Substitutions in a nanobody against a DUF4404 domain-containing protein

The target was a DUF4404 domain-containing protein from Chloroflexota, possibly a single domain of it: MEKNELHDLLNQLHQEIKKTKEVDDKGLALLRDLEADIAALLDRSDETFEPVKSSVFKNMSDTIVHFEVTHPTLTDQVTKISDILSGAGI

The starting nanobody, numbered sequentially along its chain, was: QVQLVESGGGLVQPGGSLRLSCVDSRSVFSIYNKNWYRQAPGKERELVAALDTDGNTNYADSVKGRFTISRDNAKNTVYLQMRDLKPEDTAVYYCNLNGVYGGGDAPWGQGTQVTVSS

A model of the two together, with the target as the first chain:
């Protein structure tokens, strides 16, 4: 149930980064890293006991800080996924 | 394991048809662009056909009207239908999936050989 919701949210986030415009060089690098994290999260096995890497949360935090004023829909989606991954998604 | 597996190549006469298949076991299949490239001996790899996740297609001028890219998301498979094949279409054909920003791209597969000769 939660896995299907996460996959839907990851797909939605990818759609949002596809249409993100007016992005500086730092923003482009953040979006590239975020795209790689989306791919890795989609490919995680249910049999994996490893926690999500701390670098994923740092990349999400950096993305939120960089884009929150200019791209609030993007940052809302990143925040929602970050909350779910941390187990705080109530 | 992450793998792109191309198939469907072979030897065909000019004017003939082939359908290439490419299977990608990764979950990113649904969110990444799908591409077919080809590489003839002694030449650089070139883009032949592209299909984005919105369904938009793009083709190299040399194949437009003869080749059609398509997908089956239930089978994680992208296809290249080739019609009216010509000797200059002889090459190894590769599929590739890519993200918009290049994040998480996979390495190339082995490819599938297409040979068009009379």
């Amino acid at each position: 149930m939660e896995k299907n919701e996460l996959h839907d949210l990851l797909n939605q986030l990818h759609q949002e980064i596809k249409k993100t415009k007016e992005v500086d060089d730092k923003g482009l690098a953040l979006l590239r890293d975020l795209e790689a994290d989306i791919a890795a999260l989609l490919d995680r096995s249910d049999e994996t006991f490893e926690p999500v890497k701390s670098s994923v949360f740092k990349n999400m935090s950096d993305t939120i800080v960089h884009f929150e004023v200019t791209h609030p829909t993007l940052t809302d989606q990143v925040t929602k996924i970050s909350d779910i991954l941390s187990g705080a998604g109530i | 394991q992450v793998q792109l597996v191309e198939s469907g190549g072979g030897l065909v006469q000019p004017g003939g048809s082939l359908r290439l298949s490419c299977v990608d076991s990764r979950s990113v299949f649904s969110i990444y662009n799908k591409n077919w490239y080809r590489q003839a001996p002694g030449k650089e790899r070139e883009l032949v056909a592209a299909l984005d996740t919105d369904g938009n297609t793009n083709y190299a001028d040399s194949v437009k009207g003869r080749f059609t890219i398509s997908r089956d998301n239930a089978k994680n498979t992208v296809y290249l239908q080739m019609r009216d094949l010509k000797p200059e279409d002889t090459a190894v054909y590769y599929c590739n999936l890519n993200g918009v920003y290049g994040g998480g791209d996979a390495p190339w597969g082995q490819g599938t050989q297409v040979t068009v000769s009379s």

All structures and binding effects here were computed, and only experiments could confirm them.

The first variant combined D54N in CDR2 with G99V and Y101F in CDR3. D54 had formed a salt bridge with target K18, and G99 had grazed target E35. Y101 had rested against target I17, L28, L31 and R32, hydrogen bonding to the backbone of I17 and T20 and, through its own backbone, to E35. Computed binding went down sharply, and the starting design remained the baseline. The variant could not be placed reliably on the target. Losing the charge at 54 or crowding the loop at 99 may have mattered, but the substitutions could not be separated.

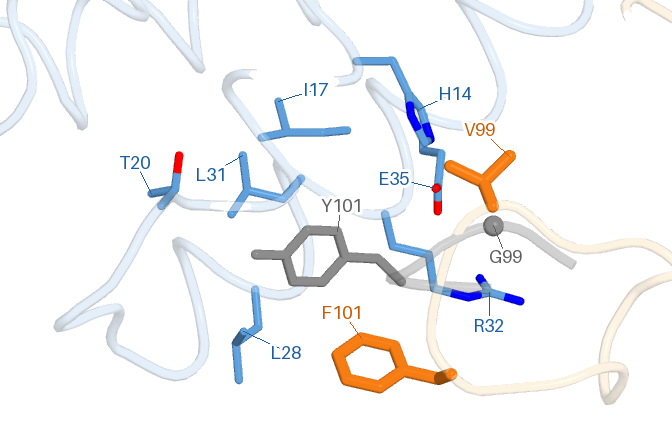
Y101F and G99V laid onto the earlier pose near target I17, L28, L31, R32 and E35, with old side chains gray, new ones orange and target residues blue. Here and below, any dashes link polar atoms that lie close in one sampled model; the text counts only contacts that most of the models share.

Next, Y101F was paired with Y32R in CDR1, where the tyrosine had leaned on target H14. Computed binding went up, making this the baseline. F101 gave up the hydroxyl's hydrogen bonds but packed against target I17, K18, L28, L31, R32 and E35, keeping the backbone bond to E35. The nanobody's new R32 only brushed target A39, its V100 reached target H14, and its S27 lost a backbone bond to target D43. Phenylalanine plausibly suited this largely nonpolar patch, though the gain belonged to the pair.

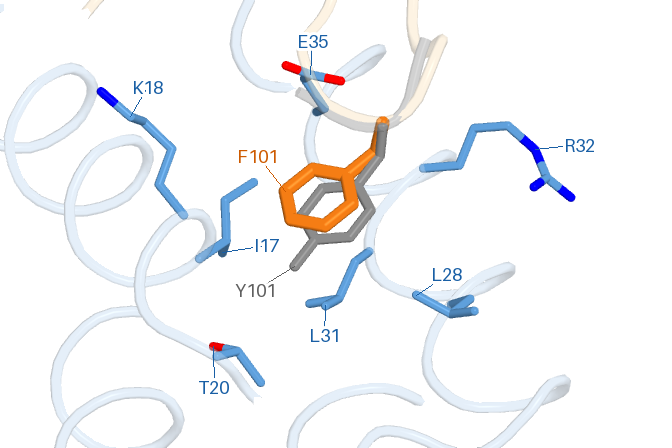
Y101F among target I17, K18, L28, L31, R32 and E35.

F101M then replaced that broadly contacting ring with a flexible chain. Computed binding went down. Methionine still touched target I17, L31, R32 and E35 but missed K18 and L28. The nanobody's V100 also left target K18, while its V28 gained target L42. Being hydrophobic was apparently not enough, and a flat, rigid ring probably filled the site better.

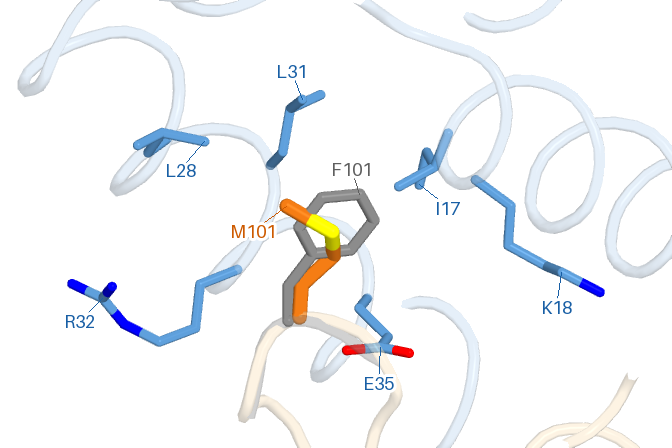
F101M with target I17, K18, L28, L31, R32 and E35.

V100I, G103F and G104Y enlarged CDR3. V100 had packed on target H14 and K18, the backbones of V100 and G103 had bonded to target E35, and G104 had skimmed target A36. A large drop in computed binding followed, with no dependable model of the complex. The glycines may have let the loop turn its backbone toward E35, a shape that bulky replacements could hinder.

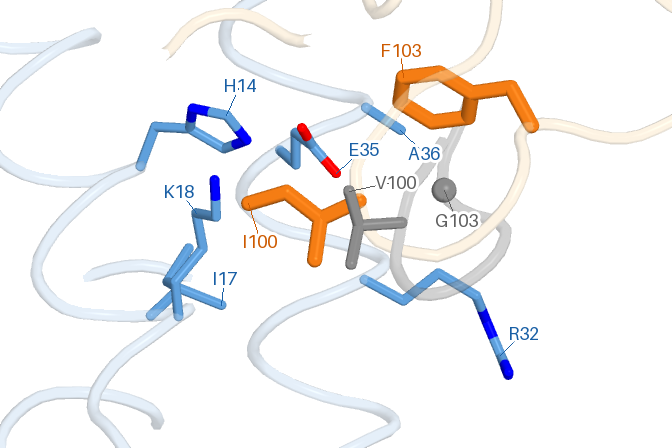
V100I and G103F near target H14, K18, R32, E35 and A36.

V28A trimmed a CDR1 side chain that had rested on target A39. Computed binding rose, and the substitution was carried forward. Alanine touched both A39 and L42 of the target and made a backbone hydrogen bond to its D43, while the nanobody's R32 formed a salt bridge with that same aspartate. The smaller side chain likely let CDR1 settle closer to the helix.

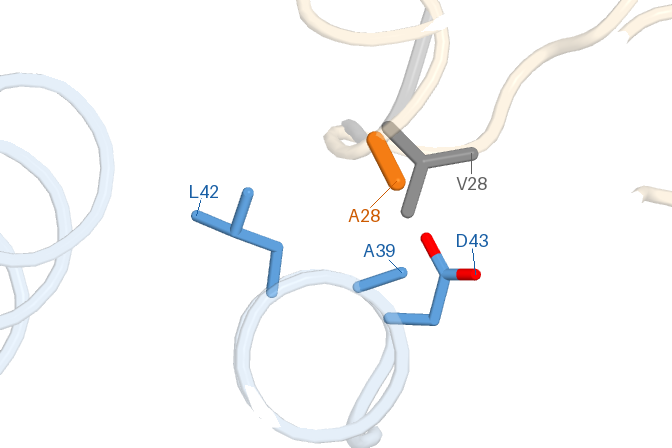
V28A beside target A39, L42 and D43.

S30H changed a CDR1 serine that had hydrogen bonded to target N11. Computed binding stayed about level, so the baseline was unchanged. Histidine kept the bond and added packing on N11, but S27 slipped off target L42 and V100 off target H14. The gain and the losses may have cancelled.

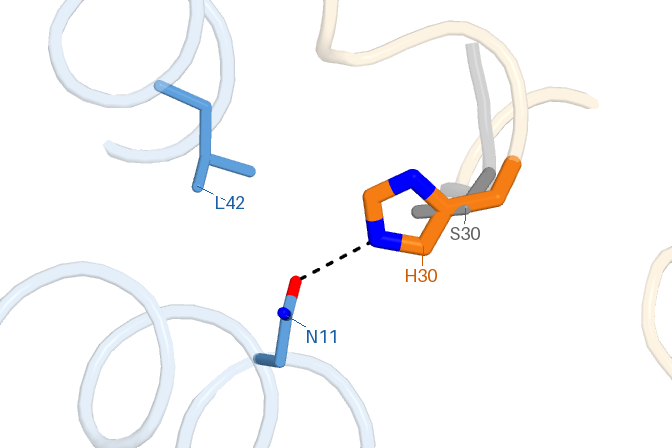
S30H with target N11 and L42.

S30H was tried again alongside S27N and A106N. In the baseline, S27 had packed on target L42, S30 had bonded to target N11, and A106 in CDR3 had made no lasting contact. Computed binding went up, and all three entered the baseline. N27 made a backbone hydrogen bond to target D43, H30 bonded to and packed on N11, N106 stayed clear of the target, and V100 lost target H14. Since S30H alone had been neutral, the new bond to D43 was a plausible contributor, though an indirect effect of N106 could not be excluded.

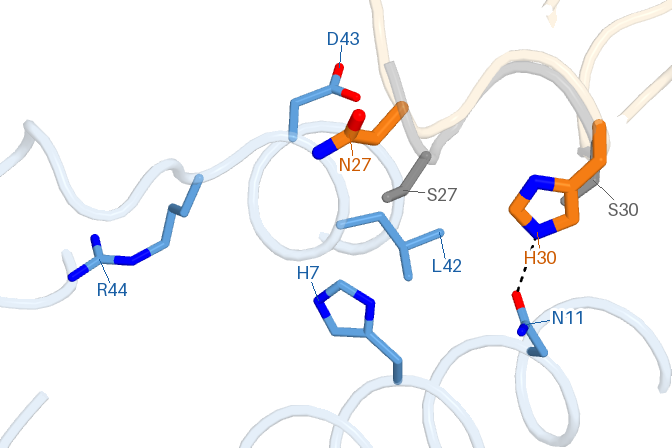
S27N and S30H near target N11, L42, D43 and R44.

A28V restored valine where alanine had touched target A39 and L42 and bonded through its backbone to D43. This lowered computed binding. Valine kept only A39, the nanobody's I31 lost target L42, and its R32 lost the salt bridge to D43. Seeing that bridge come with alanine and go with valine strengthened the inference that a small residue here positioned the rest of the loop.

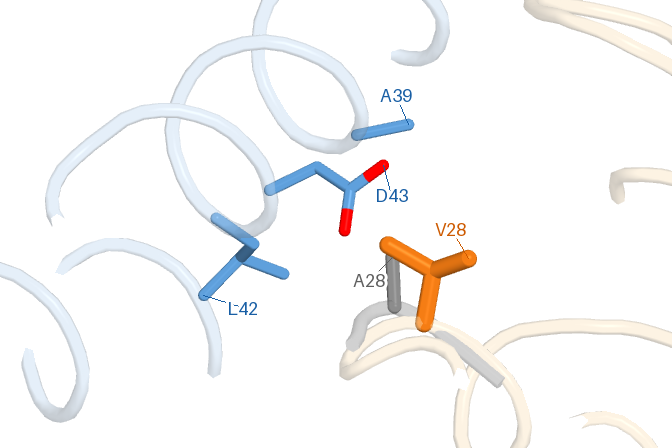
A28V next to target A39, L42 and D43.

Another variant joined R26K and I31S in CDR1 with F101I. R26 had only grazed target D43, I31 had packed on target H14, A39 and L42, and F101 had covered the patch around target I17, L28 and L31. Computed binding fell steeply, and no trustworthy binding arrangement emerged. Shrinking the main hydrophobic contact of both loops at once could explain this, although neither change was isolated.

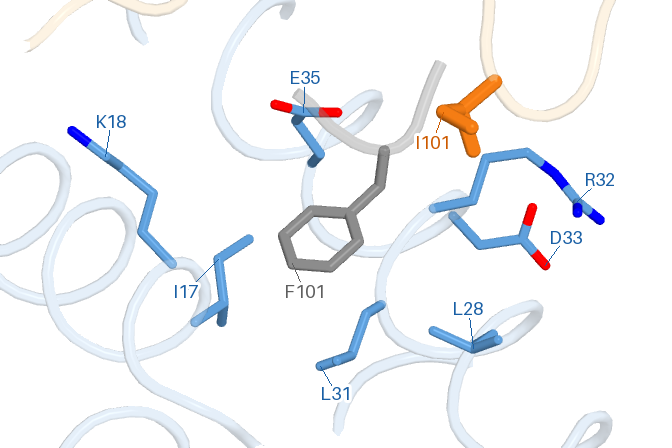
F101I laid onto the earlier pose among target I17, K18, L28, L31, R32 and E35.

I31R alone put a long, charged side chain where the nanobody's isoleucine had sat among target H14, A39 and L42. Computed binding went down by a large margin, and the complex could not be modelled with confidence. Here one substitution was responsible. Arginine was probably too long for the space and costly to bury against nonpolar side chains.

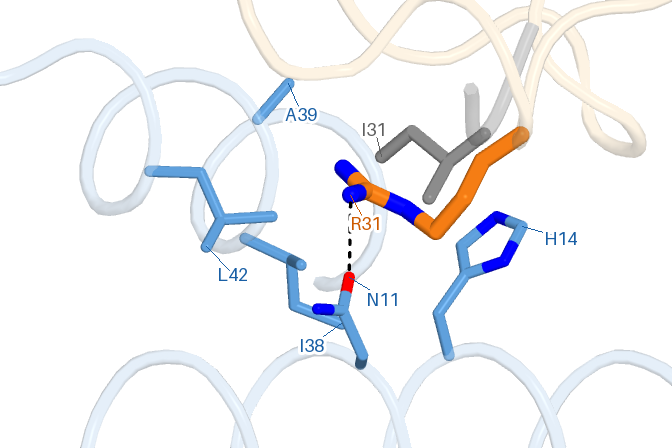
I31R near target H14, I38, A39 and L42.

H30Y and G104R replaced the histidine bonded to target N11 and the glycine skimming target A36. Computed binding declined. Y30 preserved the contacts with N11, R104 formed salt bridges with target D33 and D37, and N27 added contacts with target D43. However, the backbones of G102 and G103 let go of target E35, and F101 lost target K18. The new charge pairs may have pulled CDR3 away from a more valuable grip.

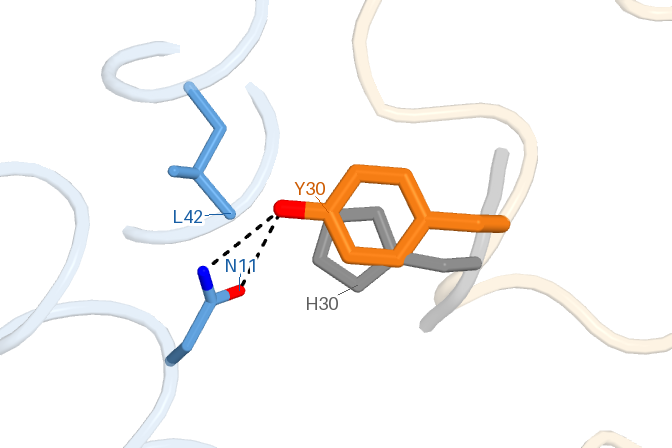
H30Y with target N11 and L42.

H30S and F101Y returned two positions to their starting residues, together with T53D in CDR2. H30 had engaged target N11, T53 had hydrogen bonded to target K18, and F101 had filled the patch around target I17 and L31. Computed binding dropped heavily, leaving the binding geometry uncertain. Serine and tyrosine had both been accommodated earlier, so suspicion fell on T53D, which put a negative charge beside the nanobody's D54, or on the combination.

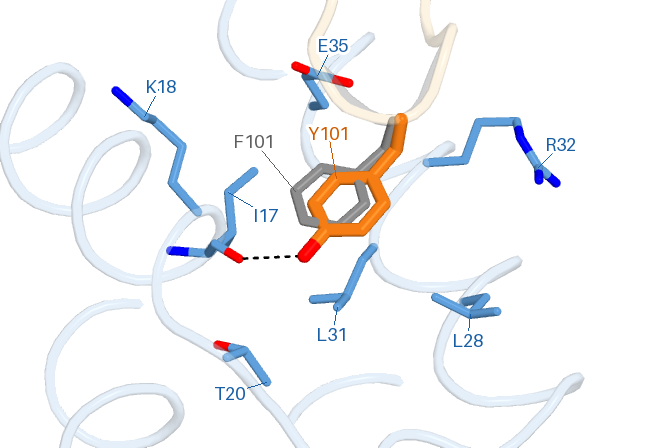
F101Y among target I17, K18, T20, L28, L31, R32 and E35.

A28Y and G103I added bulk to the alanine lying against target A39, L42 and D43 and to the glycine whose backbone bonded to target E35. The result was a large fall in computed binding, without a credible placement. Both positions seemed to rely on a close backbone approach, which either substitution could have obstructed.

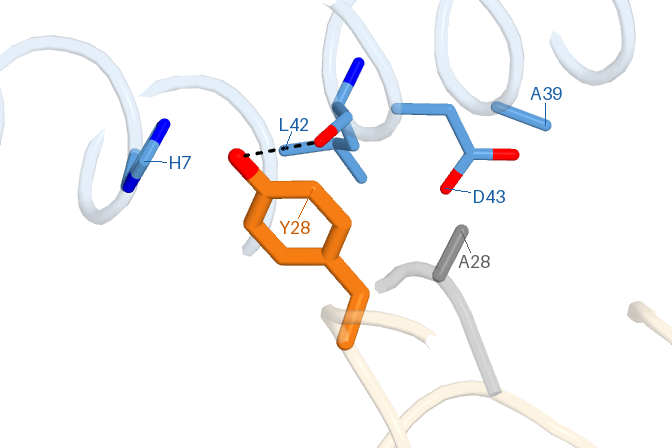
A28Y near target H7, A39, L42 and D43.

A28K and I31T altered the two CDR1 residues that had shared target A39 and L42, with I31 also touching target H14. Computed binding went far down, and the variant's position on the target was unresolved. Lysine might have been expected to pair with target D43, but its length, or the smaller and more polar threonine, probably disturbed the nonpolar fit.

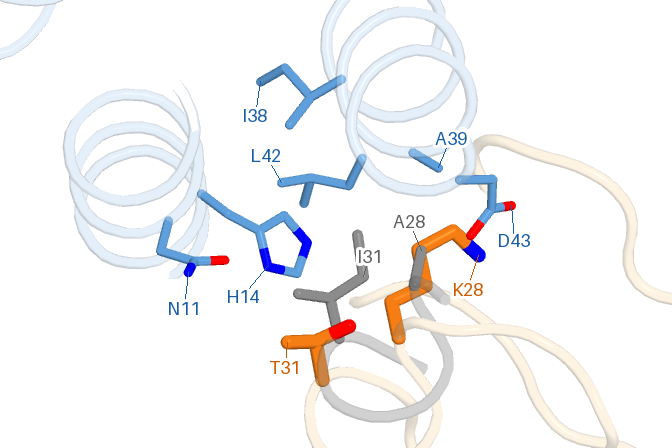
I31T and A28K near target H14, A39, L42 and D43.

N27W placed a large ring where asparagine had made a backbone hydrogen bond to target D43. Computed binding went down. Tryptophan made only glancing contact with D43 and the bond disappeared, suggesting that the ring displaced the backbone without finding a surface of its own.

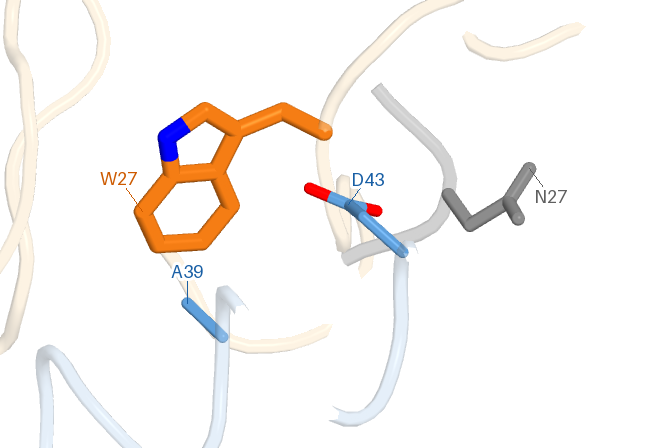
N27W near target A39 and D43, with the old binder laid onto the new pose.

R26K, A28F and I31V came together in CDR1. R26 had brushed target D43, A28 had contacted target A39, L42 and D43, and I31 had packed on target H14, A39 and L42. Computed binding decreased greatly. K26 gained a salt bridge to D43, F28 packed on L42 and D43, and V31 held H14 and L42, adding a backbone bond to H14. Yet neither 28 nor 31 touched A39 any longer, and D43 lost its links to the backbones at 27 and 28 and to the nanobody's R32. The loop seemed to have shifted into a poorer seat.

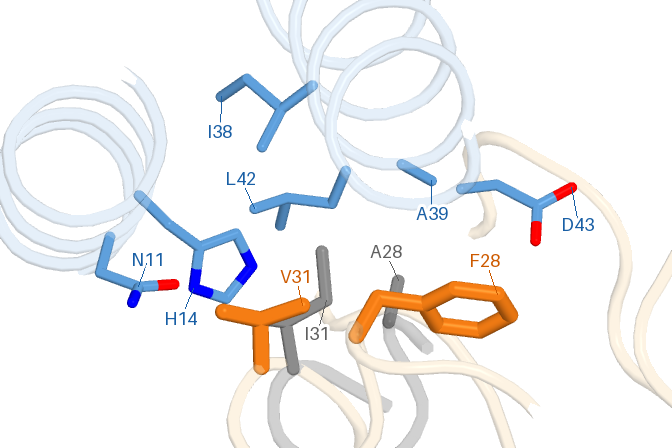
I31V and A28F with target H14, A39, L42 and D43.

I31L was combined with G103Y and G104R. The isoleucine had spanned target H14, A39 and L42, while G103 had bonded to target E35 and G104 had grazed target A36. Computed binding was lower than the baseline's. Leucine kept H14 and L42 but missed A39. Y103 packed on target R32, E35 and A36, R104 found no steady partner, and the backbone bonds from 102 and 103 to E35 were gone. As in the earlier variant with G104R, new side-chain contacts apparently did not repay that loss.

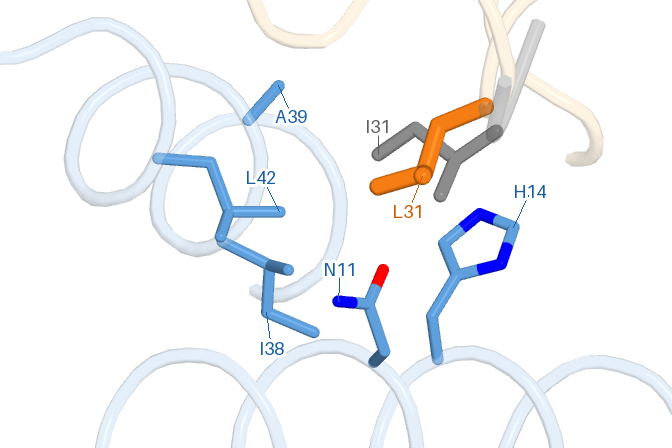
I31L near target H14, I38, A39 and L42.

N27S, A28V and T53S changed the two residues whose backbones had bonded to target D43, along with the threonine bonded to target K18. Computed binding went down sharply. S27 hydrogen bonded to D43 and the backbone of target L42, and S53 kept the bond to K18. V28 packed on target A39 and D43 but lost L42 and its backbone bond, and the nanobody's R32 again lost its salt bridge. This echoed A28V alone, though the contacts did not explain the larger drop.

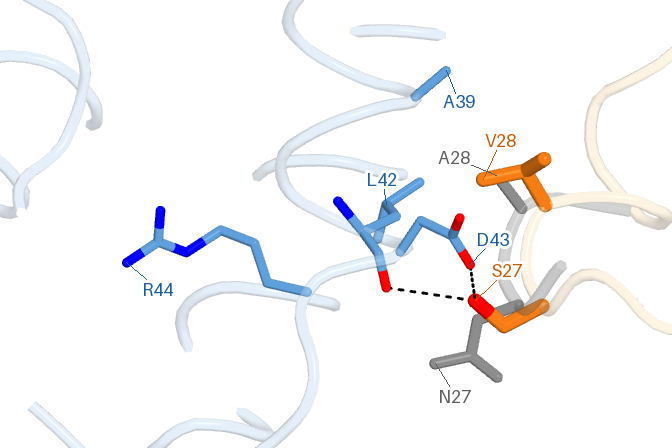
A28V and N27S beside target A39, L42, D43 and R44.

The best design overall was the seventh variant, carrying S27N, V28A, S30H, Y32R, Y101F and A106N. Its computed binding was far above that of the start, and its interface was predicted with moderate confidence: QVQLVESGGGLVQPGGSLRLSCVDSRNAFHIRNKNWYRQAPGKERELVAALDTDGNTNYADSVKGRFTISRDNAKNTVYLQMRDLKPEDTAVYYCNLNGVFGGGDNPWGQGTQVTVSS

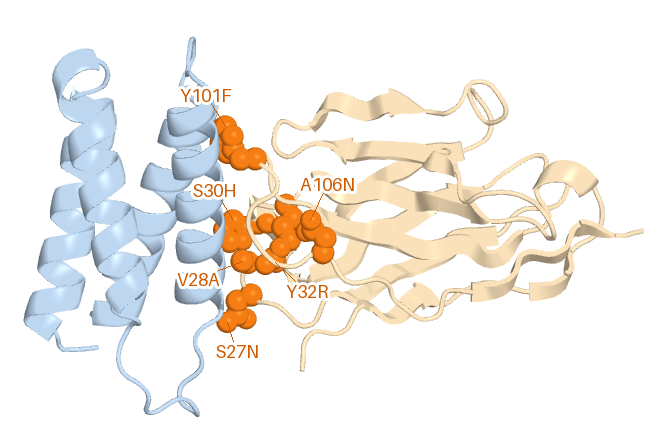
The final complex, with the target pale blue, the nanobody pale orange and side chains that differ from the start as orange spheres.

The predictions favored a nanobody with two hydrophobic anchors: phenylalanine at 101 against the target patch around I17, L28 and L31, and isoleucine at 31 against target H14, A39 and L42. They favored a small alanine at 28, with asparagine at 27 and arginine at 32 completing the links to target D43. Histidine at 30 met target N11, although serine did about as well. T53 and D54 offered polar and acidic partners for target K18, while V100, F101, G102 and G103 presented their backbones to target E35, roles never tested by a lone substitution at 53, 54, 100, 102 or 103. The predictions argued against tryptophan at 27, anything larger than alanine at 28, charged or polar residues at 31 and methionine at 101. Variants with bulky residues at 103 or 104 also fared poorly, and new salt bridges gave no net predicted benefit when the backbone bonds to E35 or D43 were lost.